Student: The target is the SAV-6107-like HEPN domain-containing protein from Dermatophilaceae: MPAATTFDLLDRARSTLVRAHRSSTTNDRYIEAHLAALRSAAAVVSARAPRQVGRSHAPMRDTWTTLATLTPELTEWADYFALCGARRGALEAGEIASPREADDLLRDSETFHGLALAALGLPFETGAVDLGLAVAGRR

The starting binder is a nanobody, numbered sequentially along its chain: QLQLVESGGGLVQAGGSLRLSCTASGSSIGMGWFRQGPGKEREFVASIRRVLGRTYYVDSVKGRFTISRDNAKNTLYLQMNSLKSEDTAVYYCAAGRGDGYDGADHWGKGTRVTVSS

Backbone model:
Amino acid sequence: MPAATTFDLLDRARSTLVRAHRSSTTNDRYIEAHLAALRSAAAVVSARAPRQVGRSHAPMRDTWTTLATLTPELTEWADYFALCGARRGALEAGEIASPREADDLLRDSETFHGLALAALGLPFETGAVDLGLAVAGRR
Amino acid sequence: QLQLVESGGGLVQAGGSLRLSCTASGSSIGMGWFRQGPGKEREFVASIRRVLGRTYYVDSVKGRFTISRDNAKNTLYLQMNSLKSEDTAVYYCAAGRGDGYDGADHWGKGTRVTVSS
């Protein structure tokens, strides 16, 4: 069973996805979607490297590299979200996200949350429904 | 820093086919193709995202052009079928922070496609 910290991170990721869906600006949607992905990744890292991750508060800038090391099947996703982090920084500095890039990142972050659940041995569809996470097919 | 090198342009008869390639020196969020016809502004053609392979096309090329990506080679392809004279343009590979449509940060030098009647 994953630790309580792991479940807290998954719950925070789910809540962040809800905020991204409700965001009034494209920049906020992008930023919140990326944060949700980061929290999903942190949950997997927390569960798979308990000595290092539990001590470190999972350093934000190293989360993607650590995920790829501990969960090689998610390497492409880790690389992708690392690139998106650079874009998030530019948006926080004043650049403007298009609706398409914000919506695409949100969709990708939702898919990634499901992959994180699967990596942790949690039921993909059951976990999403049980946590109250918005399932794409329910709209 | 990211370099994009296009190839595959040339002269082709109407109704013919060409395949464009673009090799990237590194990773990007998404890649796409733009084109600039004589006396026209550069316009979006097609894009593909790095994950899940979601694709987008301008309406005028749907059903005729197919974008694809080989992640292992960092190579983007555009298969162009049923070419028309209005497809004559310089085709540019683009990469960047989005799908190439809204946020291209890097551009290739372009490859010329000429469709003769």
């Amino acid at each position: 069973m994953p630790a309580a910290t792991t479940f807290d991170l998954l719950d925070r990721a789910r809540s962040t996805l809800v905020r991204a869906h409700r965001s009034s600006t494209t920049n906020d949607r992008y930023i919140e979607a990326h944060l949700a992905a980061l929290r999903s990744a942190a949950a997997v890292v927390s569960a798979r490297a308990p000595r290092q991750v539990g001590r470190s508060h999972a350093p934000m800038r190293d989360t993607w590299t650590t995920l790829a090391t501990l969960t090689p099947e998610l390497t492409e996703w880790a690389d992708y979200f690392a690139l998106c982090g650079a874009r998030r920084g530019a948006l926080e500095a004043g650049e403007i996200a298009s609706p398409r890039e914000a919506d695409d990142l949100l969709r990708d972050s939702e898919t990634f949350h499901g992959l994180a659940l699967a990596a942790l041995g949690l039921p993909f569809e059951t976990g999403a429904v049980d946590l109250g996470l918005a399932v794409a097919g329910r709209r | 820093q990211l370099q994009l090198v296009e190839s595959g342009g040339g002269l082709v008869q109407a109704g013919g086919s060409l395949r464009l390639s673009c090799t990237a020196s590194g990773s990007s969020i998404g890649m796409g193709w733009f084109r600039q016809g004589p006396g026209k502004e550069r316009e979006f053609v097609a894009s593909i995202r790095r994950v899940l392979g979601r694709t987008y096309y301008v309406d005028s090329v749907k059903g005729r052009f197919t974008i694809s990506r080989d992640n292992a080679k960092n190579t983007l392809y555009l298969q162009m079928n049923s070419l028309k004279s209005e497809d004559t343009a310089v085709y540019y590979c683009a990469a960047g922070r989005g799908d190439g449509y809204d946020g291209a940060d890097h551009w290739g030098k372009g490859t010329r496609v000429t469709v003769s009647s």

Nothing here is measured; all structures and binding outcomes are computed predictions.

How does the S28→T + G96→L + R97→Y + D99→S variant bind compared with the starting design?

Tutor: It is predicted to bind more tightly and becomes the current lead. Binder R97 sits against target R87, positive beside positive, whereas Y97 rests on target R87 and E101. Binder D99 pairs with target R100 but lies near the negative target D104; S99 gives up the salt bridge and hydrogen-bonds to D104, including through the backbone. Binder T28 only grazes target L83, L96 has no lasting contact, and Y56 leaves target R100. Relief of charge repulsion plausibly helps, though no mutation is isolated.

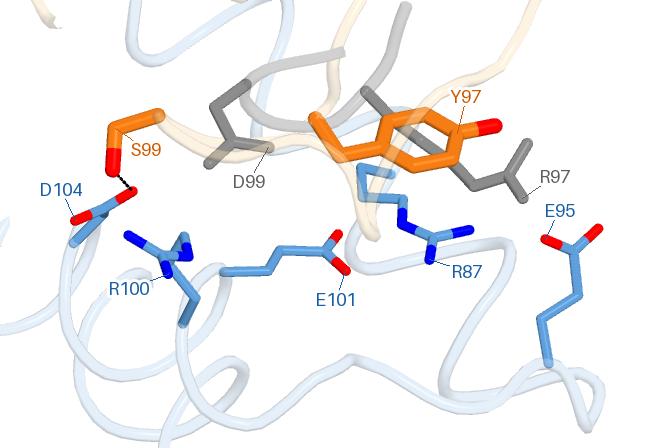
R97→Y and D99→S near target R87, E101 and D104, with old side chains gray, new ones orange and target residues blue. Only one of the repeated predictions is pictured each time, with dashes for its possible hydrogen bonds; the text counts only contacts that most of the models share.

Student: Would Y97→L + G100→A make a stronger or a weaker candidate?

Tutor: Much weaker, the prediction suggests. In the current lead, binder Y97 lies against target R87 and E101, and binder G100 brushes target R100. The variant cannot be placed reliably, so its contacts are unknown and either mutation could be responsible.

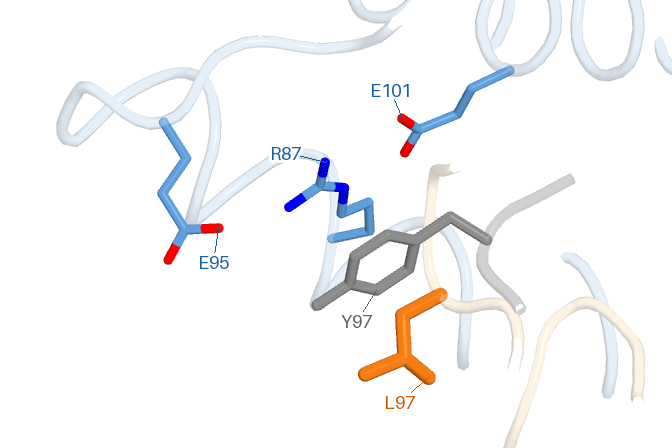
Y97→L laid onto the earlier pose, near target R87, E95 and E101.

Student: If G100→R were the only difference from the current lead, would binding stay the same?

Tutor: No, it is expected to fall sharply, and no dependable pose emerges. Binder G100 lies at the edge of target R100, so arginine may bring repulsion. The loop may also need glycine's small size or backbone freedom.

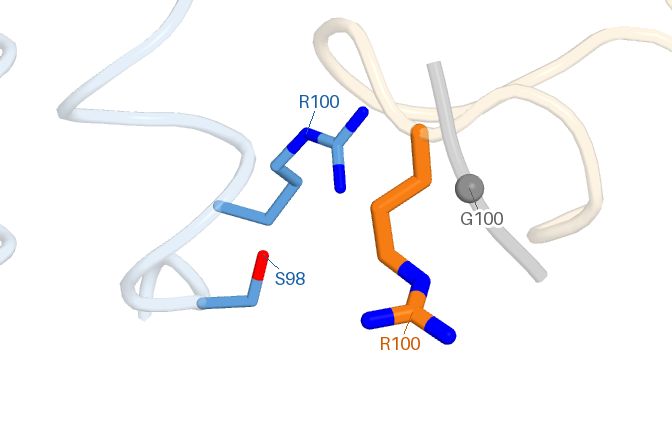
Binder G100→R near target S98 and R100.

Student: Is G103→D a gain, a loss or neutral?

Tutor: Neutral, as computed, so the current lead stays. Binder G103 has no stable contact, while D103 hydrogen-bonds to target S98 but approaches the negative target E101. The attraction and repulsion may cancel.

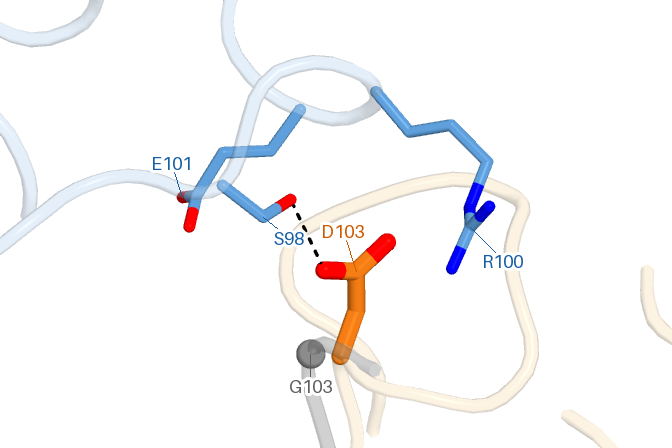
G103→D near target S98 and E101, with the old binder laid onto the new pose.

Student: Does T28→K + I29→F + R50→I + G100→W raise binding?

Tutor: It doesn't; predicted binding drops steeply. In the current lead, binder I29 nestles against target L83 and C84, and binder R50 pairs with target E76 while lying across Y80 and L83. Binder T28 and G100 make only glancing contacts. The variant has no trustworthy pose to inspect. Replacing G100 is again a suspect, but so is disturbing that hydrophobic packing.

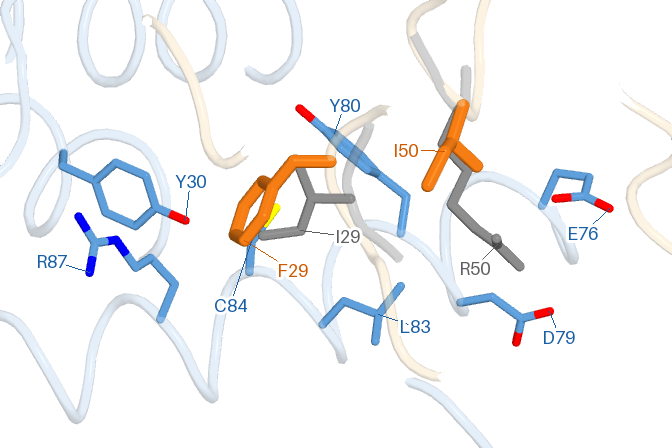
I29→F and R50→I laid onto the earlier pose, near target E76, Y80, L83 and C84.

Student: How does I29→L + R49→H + Y97→Q compare with the current lead?

Tutor: It is modelled as binding far more weakly, with no clear placement. The step alters binder I29 on target L83 and C84, binder Y97 on target R87 and E101, and binder R49, which forms a salt bridge with target D108. Histidine is shorter and mostly uncharged, so it probably cannot keep that bridge, though its share of the loss is unknown.

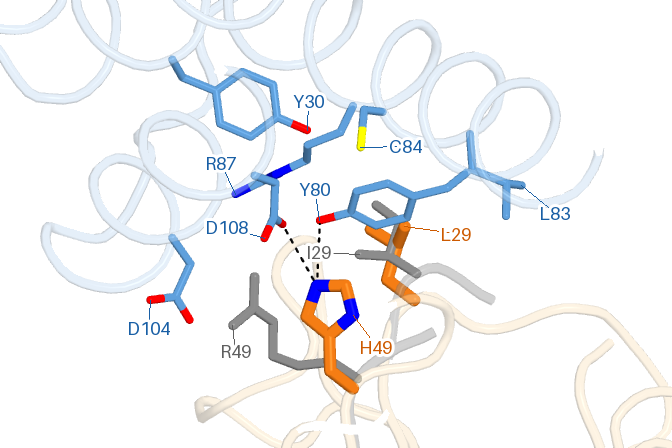
I29→L and R49→H near target L83, C84, D104 and D108.

Student: Would D102→N be a stronger or a weaker candidate?

Tutor: Weaker, by the prediction. Binder D102 forms a salt bridge with target R100, whereas N102 merely skims target S98, and binder R50 also loses its contact with target L83. Asparagine is about the size of aspartate, which points to the missing charge as the cause.

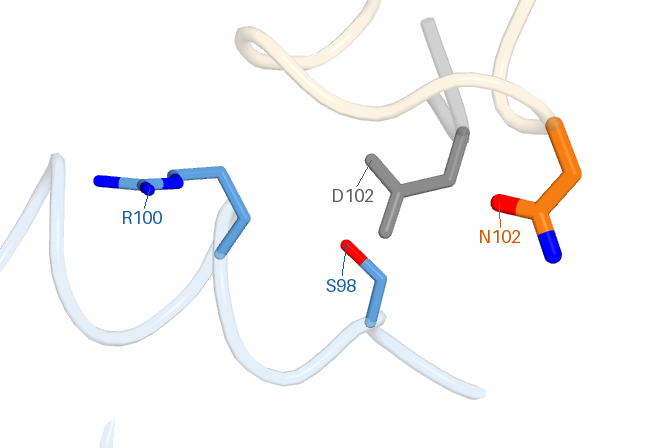
D102→N near target S98 and R100.

Student: With L52→G as the only difference, would binding remain the same?

Tutor: No, it is predicted to increase, and this becomes the current lead. Binder L52 leans on target W77, which glycine hardly reaches, but binder R54 gains a salt bridge with target D104. Perhaps a smaller, more flexible residue lets the loop settle where that pairing can form.

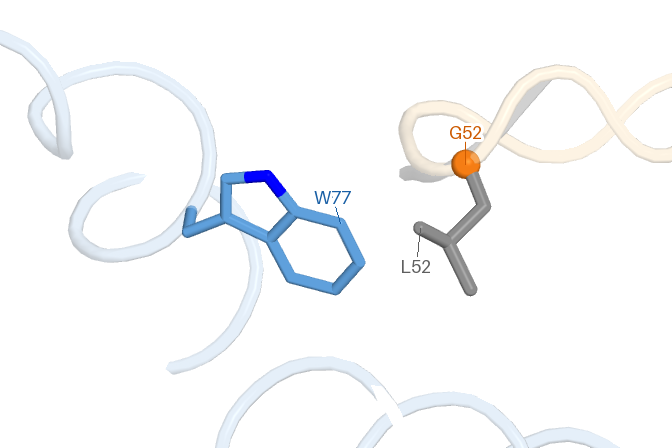
L52→G near target W77, with the old binder laid onto the new pose.

Student: How would you label S99→V + Y101→G: gain, loss or neutral?

Tutor: A predicted loss. Binder V99 still touches target R100 but lacks serine's hydrogen bonds to target D104. Binder Y101 also rests on target R100, and glycine gives that up. Valine's lack of a hydroxyl is a plausible cause, although the two mutations are not separated.

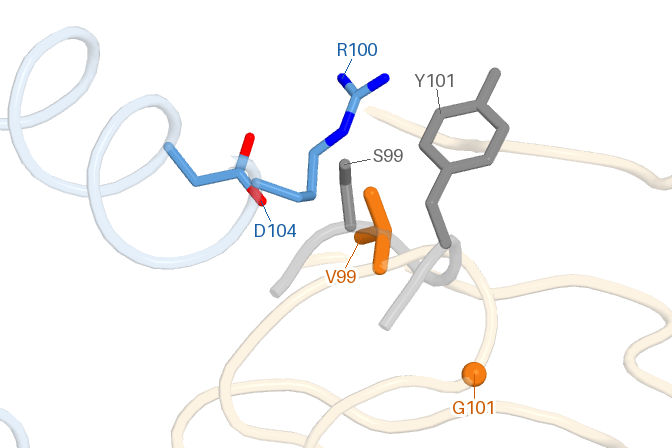
S99→V and Y101→G near target R100 and D104.

Student: Does Y101→R + G103→D raise binding?

Tutor: It does in the prediction, and both are carried forward. Binder Y101's contact with target R100 disappears, and R101 finds no steady partner. Binder D103 hydrogen-bonds to target S98, close to the acidic target E101 and D104. Meanwhile binder D102 loses a hydrogen bond to target S98, and binder R54 its bridge to target D104. These contacts don't explain the gain. G103→D alone is neutral on an earlier lead, so R101, the combination or the changed background may matter.

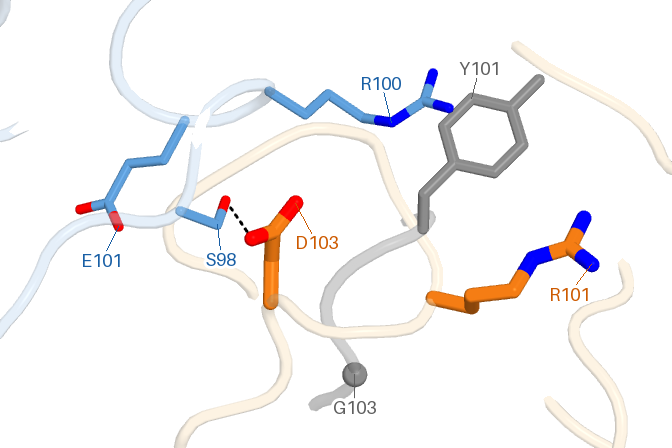
G103→D and Y101→R near target S98, R100 and E101.

Student: How does Y97→L + S99→F + G100→A bind relative to the current lead?

Tutor: Far more weakly, as modelled. Binder L97 keeps tyrosine's contact with target R87 but not with E101. Binder F99 lies against target R100 and D104 without serine's hydrogen bonds, and A100 grazes target S98 instead of R100. Binder I29 also slips off target C84. Nonpolar side chains seem a poor match for this charged patch, and the loss of glycine may add to the cost.

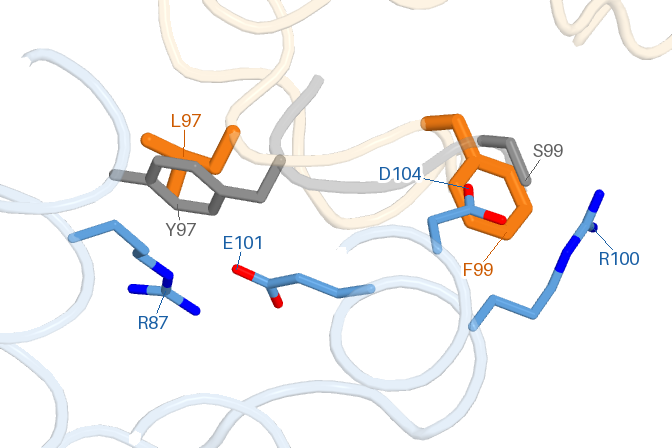
S99→F and Y97→L near target R87, R100, E101 and D104.

Student: Is G98→R + D103→W a stronger or a weaker candidate?

Tutor: Much weaker, the computation suggests, and its position on the target is uncertain. Binder G98 sits just within reach of target E101 and D104, and binder D103 hydrogen-bonds to target S98. Arginine might seem suited to those acids, but two bulky side chains may crowd or reshape the loop.

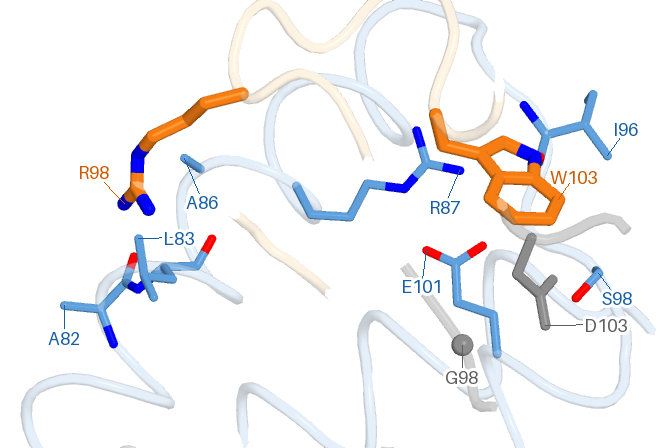
D103→W and G98→R laid onto the earlier pose, near target R87, S98 and E101.

Student: If Y97→G + S99→F + D103→G + A104→V were the only differences, would binding hold steady?

Tutor: No, it is expected to decrease greatly, with no convincing pose. The step removes the binder's Y97 ring from target R87 and E101, its S99 hydroxyl from target D104, and its D103 carboxylate from target S98. Binder A104 has no regular contact to lose. Stripping these groups together probably leaves the loop poorly anchored.

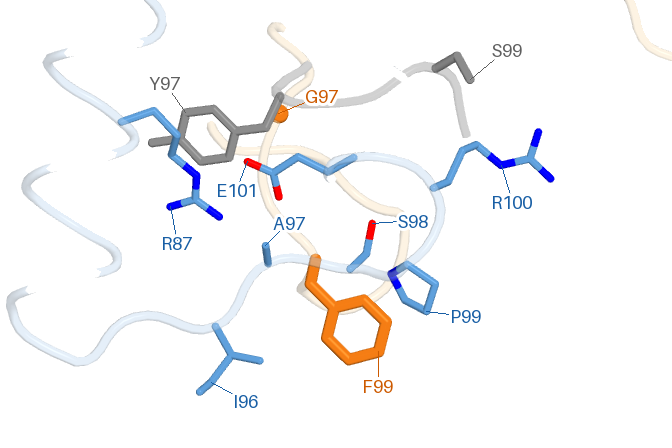
S99→F and Y97→G laid onto the earlier pose, near target R87, R100 and E101.

Student: Is S27→G + Y97→N + D105→E a gain, a loss or neutral?

Tutor: A computed gain, making it the current lead. Binder N97 keeps tyrosine's contacts with target R87 and E101, so an aromatic ring appears unnecessary. Binder G27 touches target L83 less than serine does, and binder E105 approaches the like-charged target E95, where D105 has no stable contact. Binder R54 regains its salt bridge with target D104, which may help, but no single mutation can take the credit.

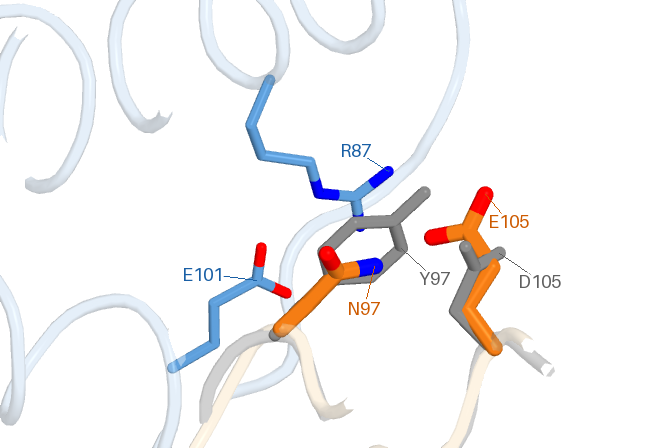
Y97→N and D105→E, shown with target R87 and E101.

Student: Does I29→V + R50→Y + G52→D + S99→T raise binding?

Tutor: It doesn't; it lowers predicted binding greatly, and the pose shifts. Binder V29 touches target Y80 and L83 rather than L83, C84 and R87. Binder Y50 loses arginine's hold on target Y80 and L83, while T99 keeps a hydrogen bond to target D104 but loses the backbone one and the bond to target R100. Binder position 52 moves from the edge of target W77 to put its new negative charge near target D108. Binder R49 and R54 both lose their bridges to target D104, and a new one from binder R69 to target E76 apparently cannot compensate.

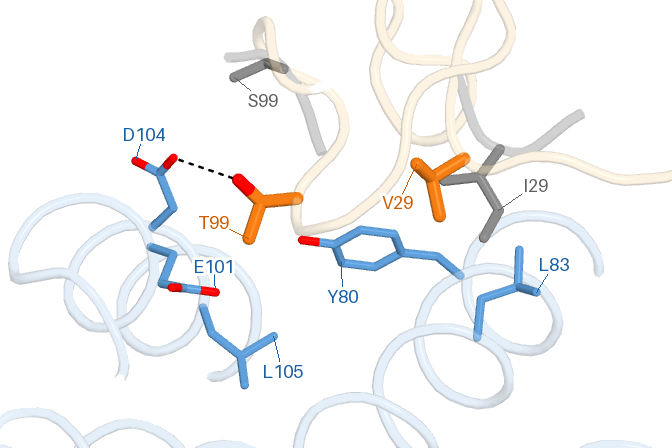
S99→T and I29→V near target Y80, L83, E101 and D104, with the old binder laid onto the new pose.

Student: How does R49→E + R50→K + V51→F + R54→K bind compared with the current lead?

Tutor: Far more weakly, according to the prediction, which yields no reliable arrangement. In the current lead, binder R49 and R54 both pair with target D104 and D108, binder R50 covers target Y80 and L83, and binder V51 fits against target E76, W77 and Y80. Glutamate at 49 would probably repel the aspartates, and phenylalanine may be too large at 51, but neither is examined alone.

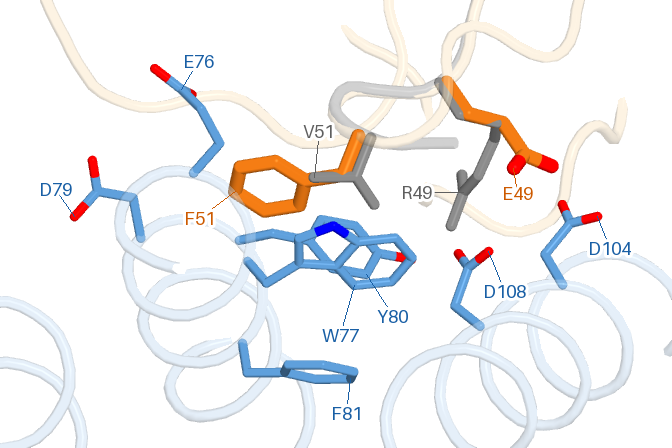
V51→F and R49→E laid onto the earlier pose, near target W77, Y80, D104 and D108.

Student: Would R54→H be a stronger or a weaker candidate?

Tutor: Neither; predicted binding is about equivalent, so the current lead stays. Binder R54 bridges to target D104 and D108 but presses against the positive target R107. H54 gives up the bridges and hydrogen-bonds to R107, as binder Y56 now does, while binder R49 comes near that same positive charge. The gains and losses seem to balance.

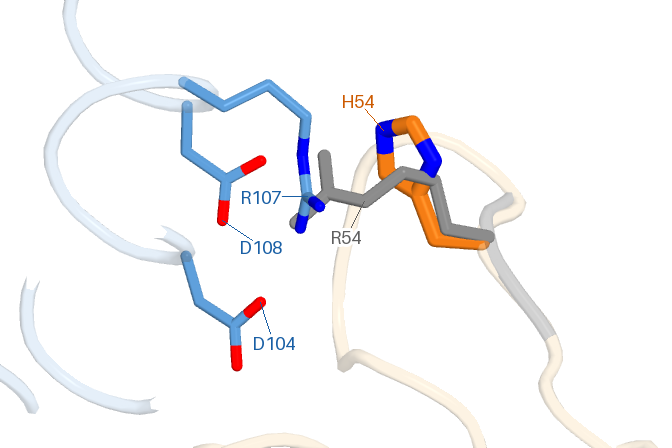
R54→H near target D104, R107 and D108.

Student: Which design is best overall?

Tutor: The lead from the S27→G + Y97→N + D105→E step, which has a confidently modelled interface and is predicted to bind far better than the start. In total it carries S27→G + S28→T + L52→G + G96→L + R97→N + D99→S + Y101→R + G103→D + D105→E.

Its sequence is: QLQLVESGGGLVQAGGSLRLSCTASGGTIGMGWFRQGPGKEREFVASIRRVGGRTYYVDSVKGRFTISRDNAKNTLYLQMNSLKSEDTAVYYCAALNGSGRDDAEHWGKGTRVTVSS

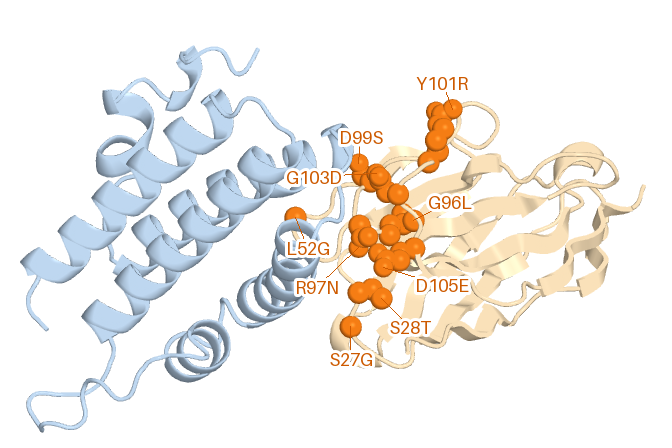
The final complex, with the target pale blue, the binder pale orange and side chains that differ from the start as orange spheres.

Student: What does this target want from a binder?

Tutor: The predictions favor packing on one patch and polar partners on the other. Binder I29, R50 and V51 supply aliphatic surface against the target helix bearing W77, Y80, L83 and C84. Binder R49 offers positive charge to target D104 and D108, while position 54 accepts arginine or histidine. Small, polar S99 hydrogen-bonds to target R100 and D104, and uncharged asparagine or tyrosine at binder 97 spans target R87 and E101. Most of these preferences are inferred from combined mutations.

Single mutations favor glycine over leucine at binder 52, glycine over arginine at 100, and aspartate over asparagine at 102. The predictions argue against replacing binder G100, putting nonpolar residues at 97 or 99, adding bulk at 98 and 103 together, and placing acidic side chains at 49 or 52, near the target's aspartates.